Mutations in a nanobody against a Nocardia DUF4254 domain-containing protein

The starting design is a nanobody (VHH) of 122 residues, modelled against a largely helical site on a DUF4254 domain-containing protein from Nocardia. All structures and effects on binding described here are inferred by computation, and none has been observed experimentally.

Target sequence: MDEFVPPTALQRFRTGHEAGVARQIALPSARELVSALFGRHVAAHPLSRWACQLADLHDPQADPGHVSAAQICDLVHEIDLWIELHVPQHRLGAALHTETLGTVIDHIAATQNRIHAELSGWHGSDCPPLRAAWHRLAELVDSYDDLVHDVVRGVRRLPAPARGG

Starting nanobody: EVQLQASGGGLVQAGGSLRLSCAASGSNFNPLLMAWYRQSPGKERELVAKSLRGTIDYADSVKGRFTISNDAAKNTVDLQMNSLKPEDTAVYYCNAFARVFPGGRLSMLNVWGQGTQVTVSS

Residues are numbered sequentially along each chain, without an antibody numbering scheme. In CDR1, Asn30 lies against the target's Arg40, while Leu32 and Leu33 together cover its Phe38, Leu119 and Trp122. In CDR2, Lys50 donates hydrogen bonds to the target backbone at Leu119, Ser120 and Trp122, with Leu52 and Arg53 resting on the helix that carries His116. Framework Tyr37 meets the target loop at His123 and Gly124. CDR3 spreads from the target's Trp122 across Trp134, Leu137 and Val141 to Arg31, Val34 and Phe38. Each step is made on the best design so far, called the parent, and is compared with it.

Step 1. Thr55 to His, in CDR2, is predicted to bind more weakly. Thr55 makes no consistent contact with the target, yet the variant can no longer be placed with confidence. The larger ring may disturb the CDR2 loop, but the contacts offer no explanation. The starting design remains the parent.

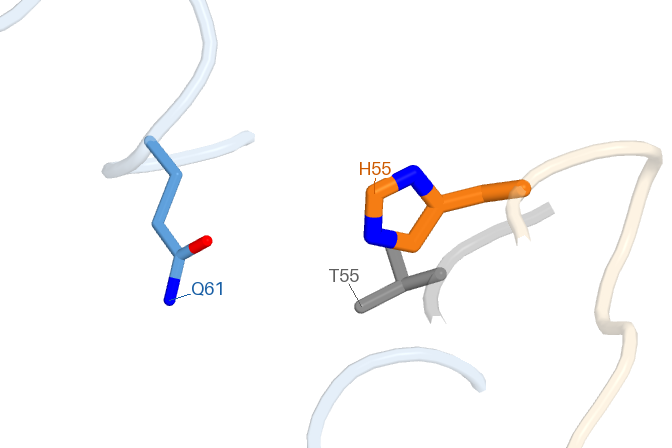
Thr55 to His near the target's Gln61, with the old side chain in gray, the new one in orange and target residues in blue. Only one of the repeated predictions is pictured each time, with dashes for its possible hydrogen bonds; the text counts only contacts that most of the models share.

Step 2. With CDR2 Leu52 changed to Ser, the nanobody is predicted to bind more weakly. Leucine lies across His116, Leu119 and Ser120 on the target helix, whereas the serine variant has no reliable binding geometry. A small hydroxyl side chain probably cannot supply the nonpolar cover that the target's Leu119 favors. Leu52 stays.

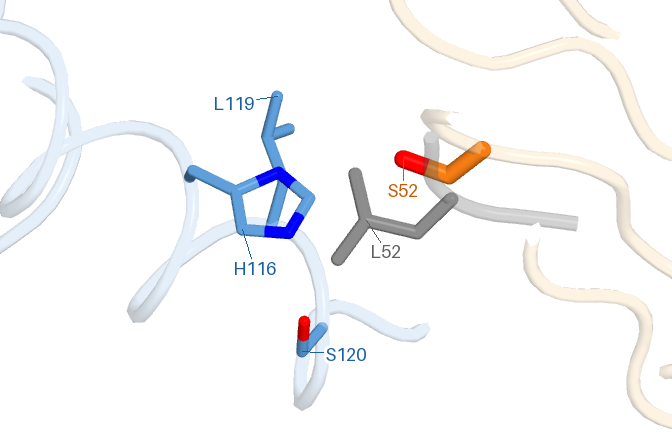
Leu52 to Ser, with the target's His116, Leu119 and Ser120.

Step 3. Phe97 to Ile, in CDR3, gives a design predicted to bind more tightly. Phenylalanine touches the target's Leu119, Trp122 and Leu130, and isoleucine keeps Leu119 and Trp122. The nanobody's Met108 now takes over the contact with Leu130, and its Leu47 reaches the target's His123. A compact branched side chain may let neighboring residues settle closer while preserving the hydrophobic packing. This variant becomes the parent.

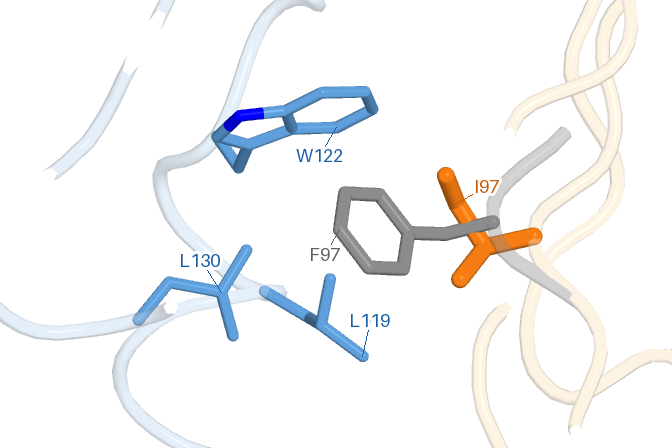
Phe97 to Ile, with the target's Leu119, Trp122 and Leu130.

Step 4. Changing Leu106 to Ile in CDR3 leaves predicted binding essentially unchanged. Both isomers sit on the target's Trp134, Leu137 and Ala138, and isoleucine also reaches Val141. Elsewhere, the nanobody's Arg99 gains packing and a backbone hydrogen bond at the target's Val34, while Leu47 loses its contact with His123. This hydrophobic helix face seems to accept either shape, and the added contacts bring no clear benefit. The parent keeps Leu106.

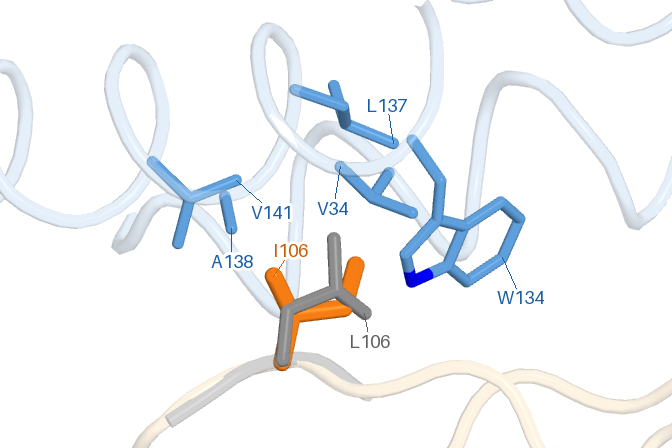
Leu106 to Ile, with the target's Val34, Trp134, Leu137, Ala138 and Val141.

Step 5. Asn110 to Leu, also in CDR3, is predicted to bind more weakly. Either side chain rests against the target's Trp122, so the extra hydrophobicity gains no new partner. Meanwhile, the nanobody's Ile97 comes away from Leu119, Met108 from Leu130 and Leu47 from His123. Leucine may shift the base of CDR3 enough to loosen the surrounding packing. The mutation is not kept.

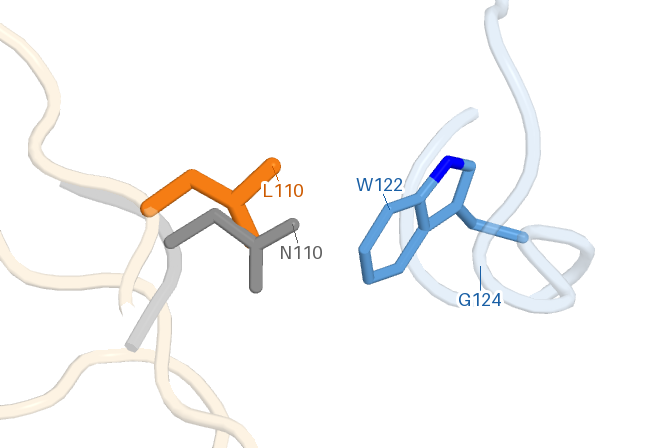
Asn110 to Leu, with the target's Trp122 and Gly124.

Step 6. When Phe101 in CDR3 becomes Lys, the design is predicted to bind more weakly. The phenyl ring lies against the target's Arg31, which lysine only grazes. An aromatic face suits the flat guanidinium group and aliphatic stem of arginine, whereas lysine brings a like charge, a plausible reason for the decline. The nanobody's Asn95 gains a hydrogen bond to the target's Trp122, but Leu47 loses contact with His123. Phe101 stays in the parent.

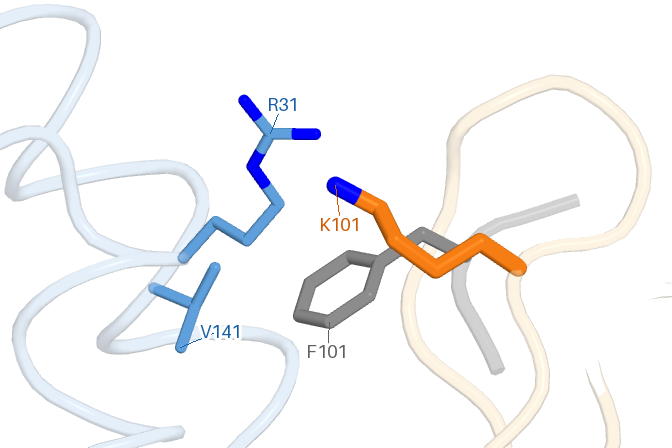
Phe101 to Lys, with the target's Arg31 and Val141.

Step 7. The CDR1 mutation Leu32 to Arg is predicted to bind much more weakly. In the parent, leucine nestles among the target's Phe38, Leu119 and Trp134, bridging separate helices. With arginine, no dependable model of the complex emerges. The likely cause is the cost of burying a long, charged side chain among nonpolar groups. Leu32 is retained.

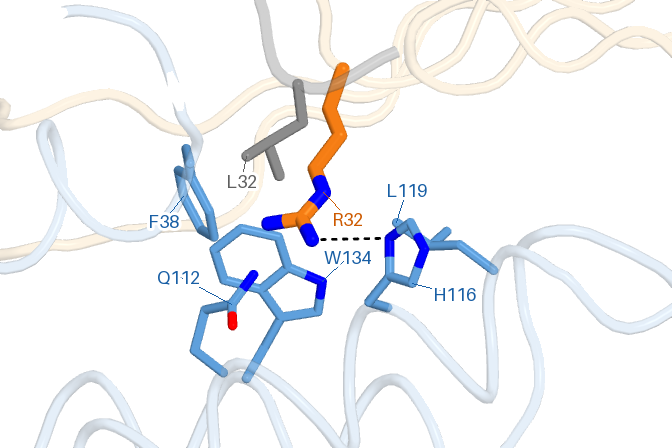
Leu32 to Arg, with the target's Phe38, Gln112, His116, Leu119 and Trp134.

Step 8. Asn30 to Gln, in CDR1, makes no appreciable difference to predicted binding. Asparagine touches and hydrogen bonds to Arg40 in a target loop, while the longer glutamine holds no persistent contact. The interaction thus appears to contribute little, as is common for polar contacts that compete with water. The parent is unchanged.

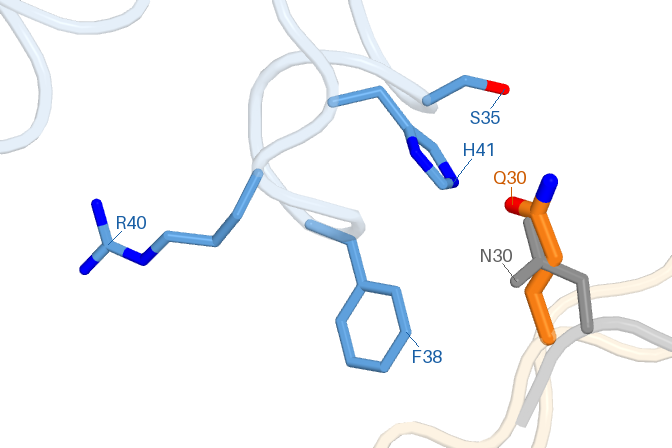
Asn30 to Gln, with the target's Ser35, Phe38, Arg40 and His41.

Step 9. Replacing CDR3 Met108 with Leu yields a variant predicted to bind more weakly. Methionine spans the target's Leu130 and Trp134, but leucine touches only Trp134, and the nanobody's Leu32 also loses its contact with that tryptophan. Both side chains are hydrophobic, so the difference probably lies in the reach and flexibility of unbranched methionine. Met108 stays.

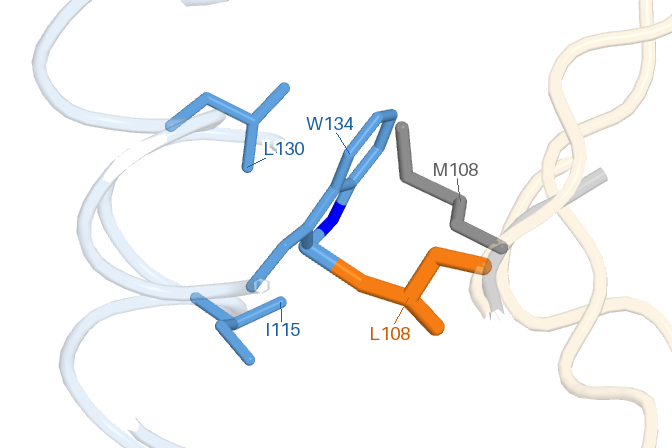
Met108 to Leu, with the target's Ile115, Leu130 and Trp134.

Step 10. After Arg105 to Tyr in CDR3, the nanobody is predicted to bind about as tightly as the parent. Arginine forms a salt bridge with the target's Asp142, and tyrosine merely brushes that residue. The charge pair seems dispensable, perhaps because its attraction barely repays the cost of stripping water from the two groups. The mutation is not carried forward.

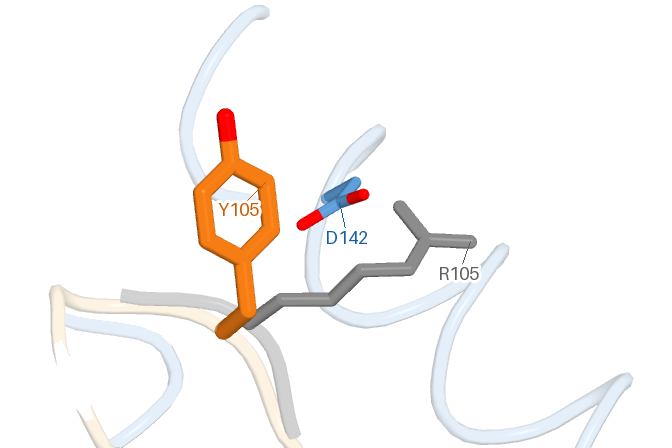
Arg105 to Tyr, with the target's Asp142.

Step 11. Lys50 to Met, in CDR2, is predicted to bind far more weakly. The lysine amino group hydrogen bonds to the backbone of the target's Leu119 and Ser120, where a helix ends and its carbonyl oxygens are free to accept a positive donor. Methionine is similar in length but has neither charge nor donor, and its variant cannot be positioned reliably. This suggests that the polar tip of Lys50 anchors the complex, and the parent keeps it.

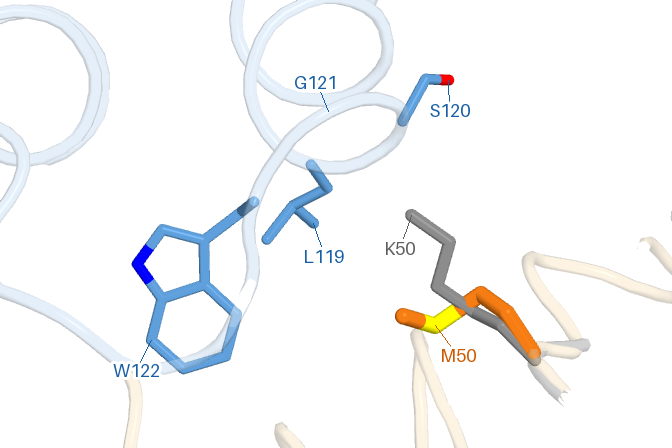
Lys50 to Met, with the variant laid onto the parent's pose beside the target's Leu119, Ser120, Gly121 and Trp122.

Step 12. With Phe101 changed to Trp in CDR3, the design is predicted to bind more tightly. The indole preserves the contact with the target's Arg31 and extends to Val141, while the nanobody's Arg99 gains packing against the target's Val34. Taken with the lysine result, this suggests that the position favors a broad aromatic surface able to span both helices. The Trp101 variant, which also carries Ile97, becomes the parent.

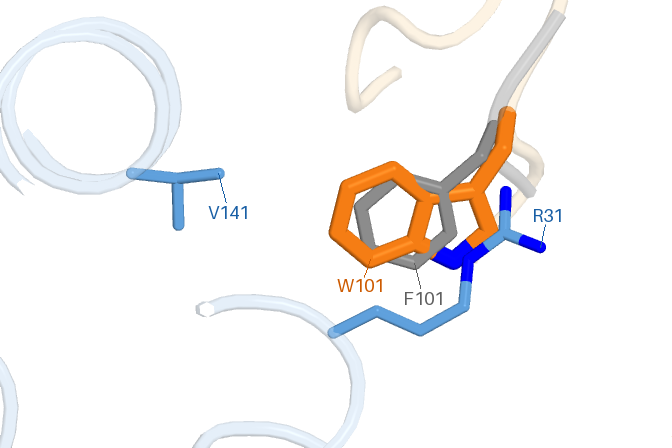
Phe101 to Trp, with the target's Arg31 and Val141.

Step 13. Leu32 to Ile in CDR1, Lys50 to Arg in CDR2 and Leu106 to His in CDR3 together give a design predicted to bind more weakly. Ile32 keeps the target's Phe38 and Leu119 but loses Trp134. Arg50 preserves the backbone hydrogen bonds to Leu119 and Ser120 and adds one to Trp122. His106 stays on Leu137 and trades Ala138 for Val141, placing a polar ring on a nonpolar surface. The nanobody's Arg99 also parts from Trp134, and Met108 from Leu130. Poorer packing around the target's Trp134 could account for the result, but no single mutation can be blamed. None is kept.

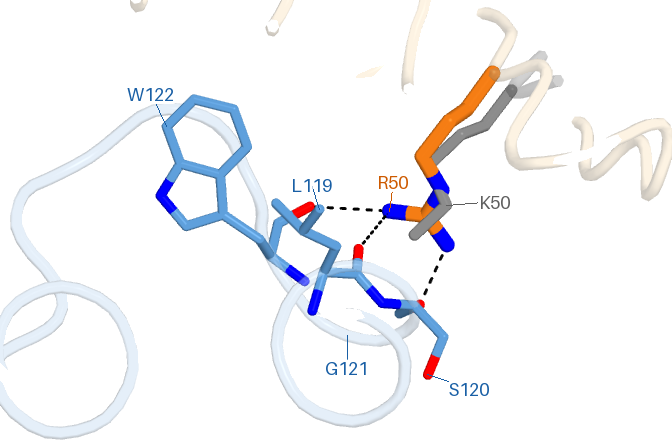
Lys50 to Arg, with the target's Leu119, Ser120, Gly121 and Trp122.

Step 14. The combination of Thr55 to Asp in CDR2 with Arg99 to Ala and Ser107 to Ile in CDR3 is predicted to bind more tightly. Asp55 lightly touches the target's His116, where threonine had no lasting contact. Ala99 gives up the arginine's backbone hydrogen bond to Val34 and its packing on Val34, Phe38 and Trp134. Ile107 has no stable partner, whereas serine grazed Trp134. These contacts do not explain the gain. The lower positive charge may suit a site bordered by the target's Arg31 and Arg40, but the individual effects cannot be separated. All three mutations pass into the new parent.

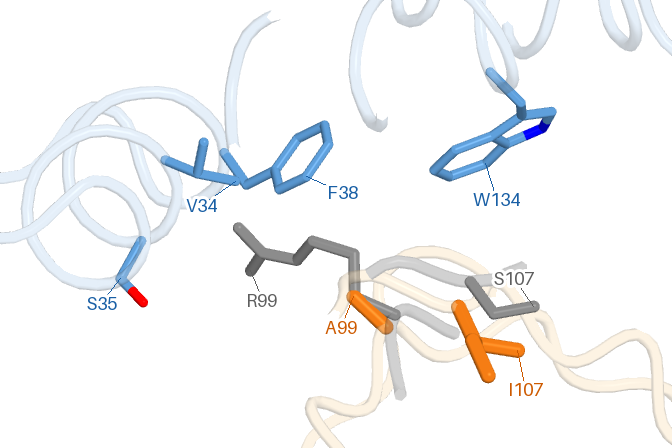
Arg99 to Ala and Ser107 to Ile, with the target's Val34, Ser35, Phe38 and Trp134.

Step 15. Leu52 to Val, in CDR2, leaves predicted binding about level with the parent. The shorter valine keeps the target's Leu119 but no longer reaches His116 or Ser120, and the nanobody's Arg53 loses its packing and backbone hydrogen bond at Phe38. Set beside the serine result, this suggests that nonpolar contact with Leu119 matters more than full side-chain length. The parent keeps Leu52.

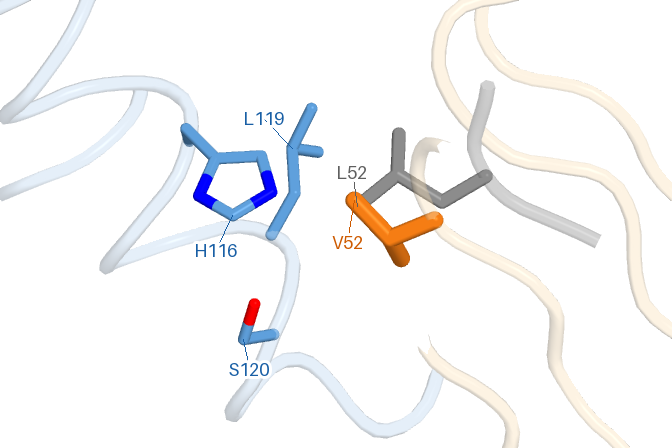
Leu52 to Val, with the target's His116, Leu119 and Ser120.

The best design overall comes from step 14 and carries Thr55 to Asp, Phe97 to Ile, Arg99 to Ala, Phe101 to Trp and Ser107 to Ile. It is predicted to bind much more tightly than the starting nanobody, and its interface is modelled with confidence.

Final nanobody: EVQLQASGGGLVQAGGSLRLSCAASGSNFNPLLMAWYRQSPGKERELVAKSLRGDIDYADSVKGRFTISNDAAKNTVDLQMNSLKPEDTAVYYCNAIAAVWPGGRLIMLNVWGQGTQVTVSS

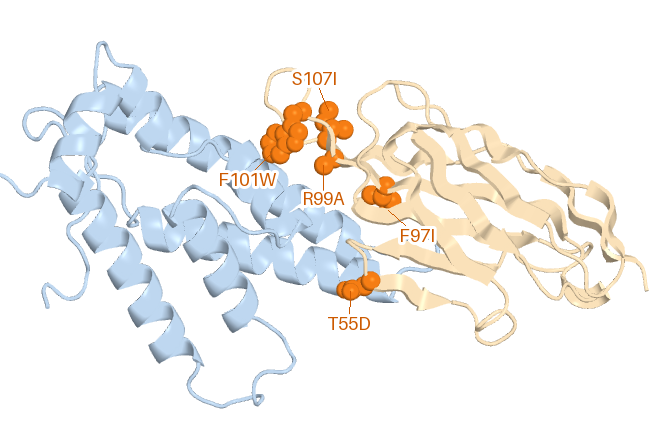
The final complex, with the target in pale blue, the nanobody in pale orange and side chains that differ from the start as orange spheres.

Against this target, the predictions favor well-fitted hydrophobic side chains around a polar anchor. The anchor is the nanobody's Lys50, a positive donor to the target backbone at Leu119, Ser120 and Trp122. Tyr37 and Arg53 add backbone hydrogen bonds at the target's His123 and Gly124 and at its Leu37 and Phe38, respectively, although neither was varied. The target's Phe38, Leu119, Trp122 and Trp134 are well served by the nanobody's Leu32, Ile97 and flexible Met108, with Leu or Val at position 52. Position 106 accepts Leu or Ile against the target's Leu137 and Ala138, and position 101 favors a large aromatic ring spanning its Arg31 and Val141.

The predictions disfavor a positive charge at nanobody positions 32 and 101, loss of the charged donor at 50, serine at 52, histidine at 55, and leucine at 108 or 110. The side-chain pairings of the nanobody's Asn30 with Arg40 and of its Arg105 with Asp142 appear optional, so modelled binding seems to rest mainly on nonpolar fit and hydrogen bonding to the target backbone.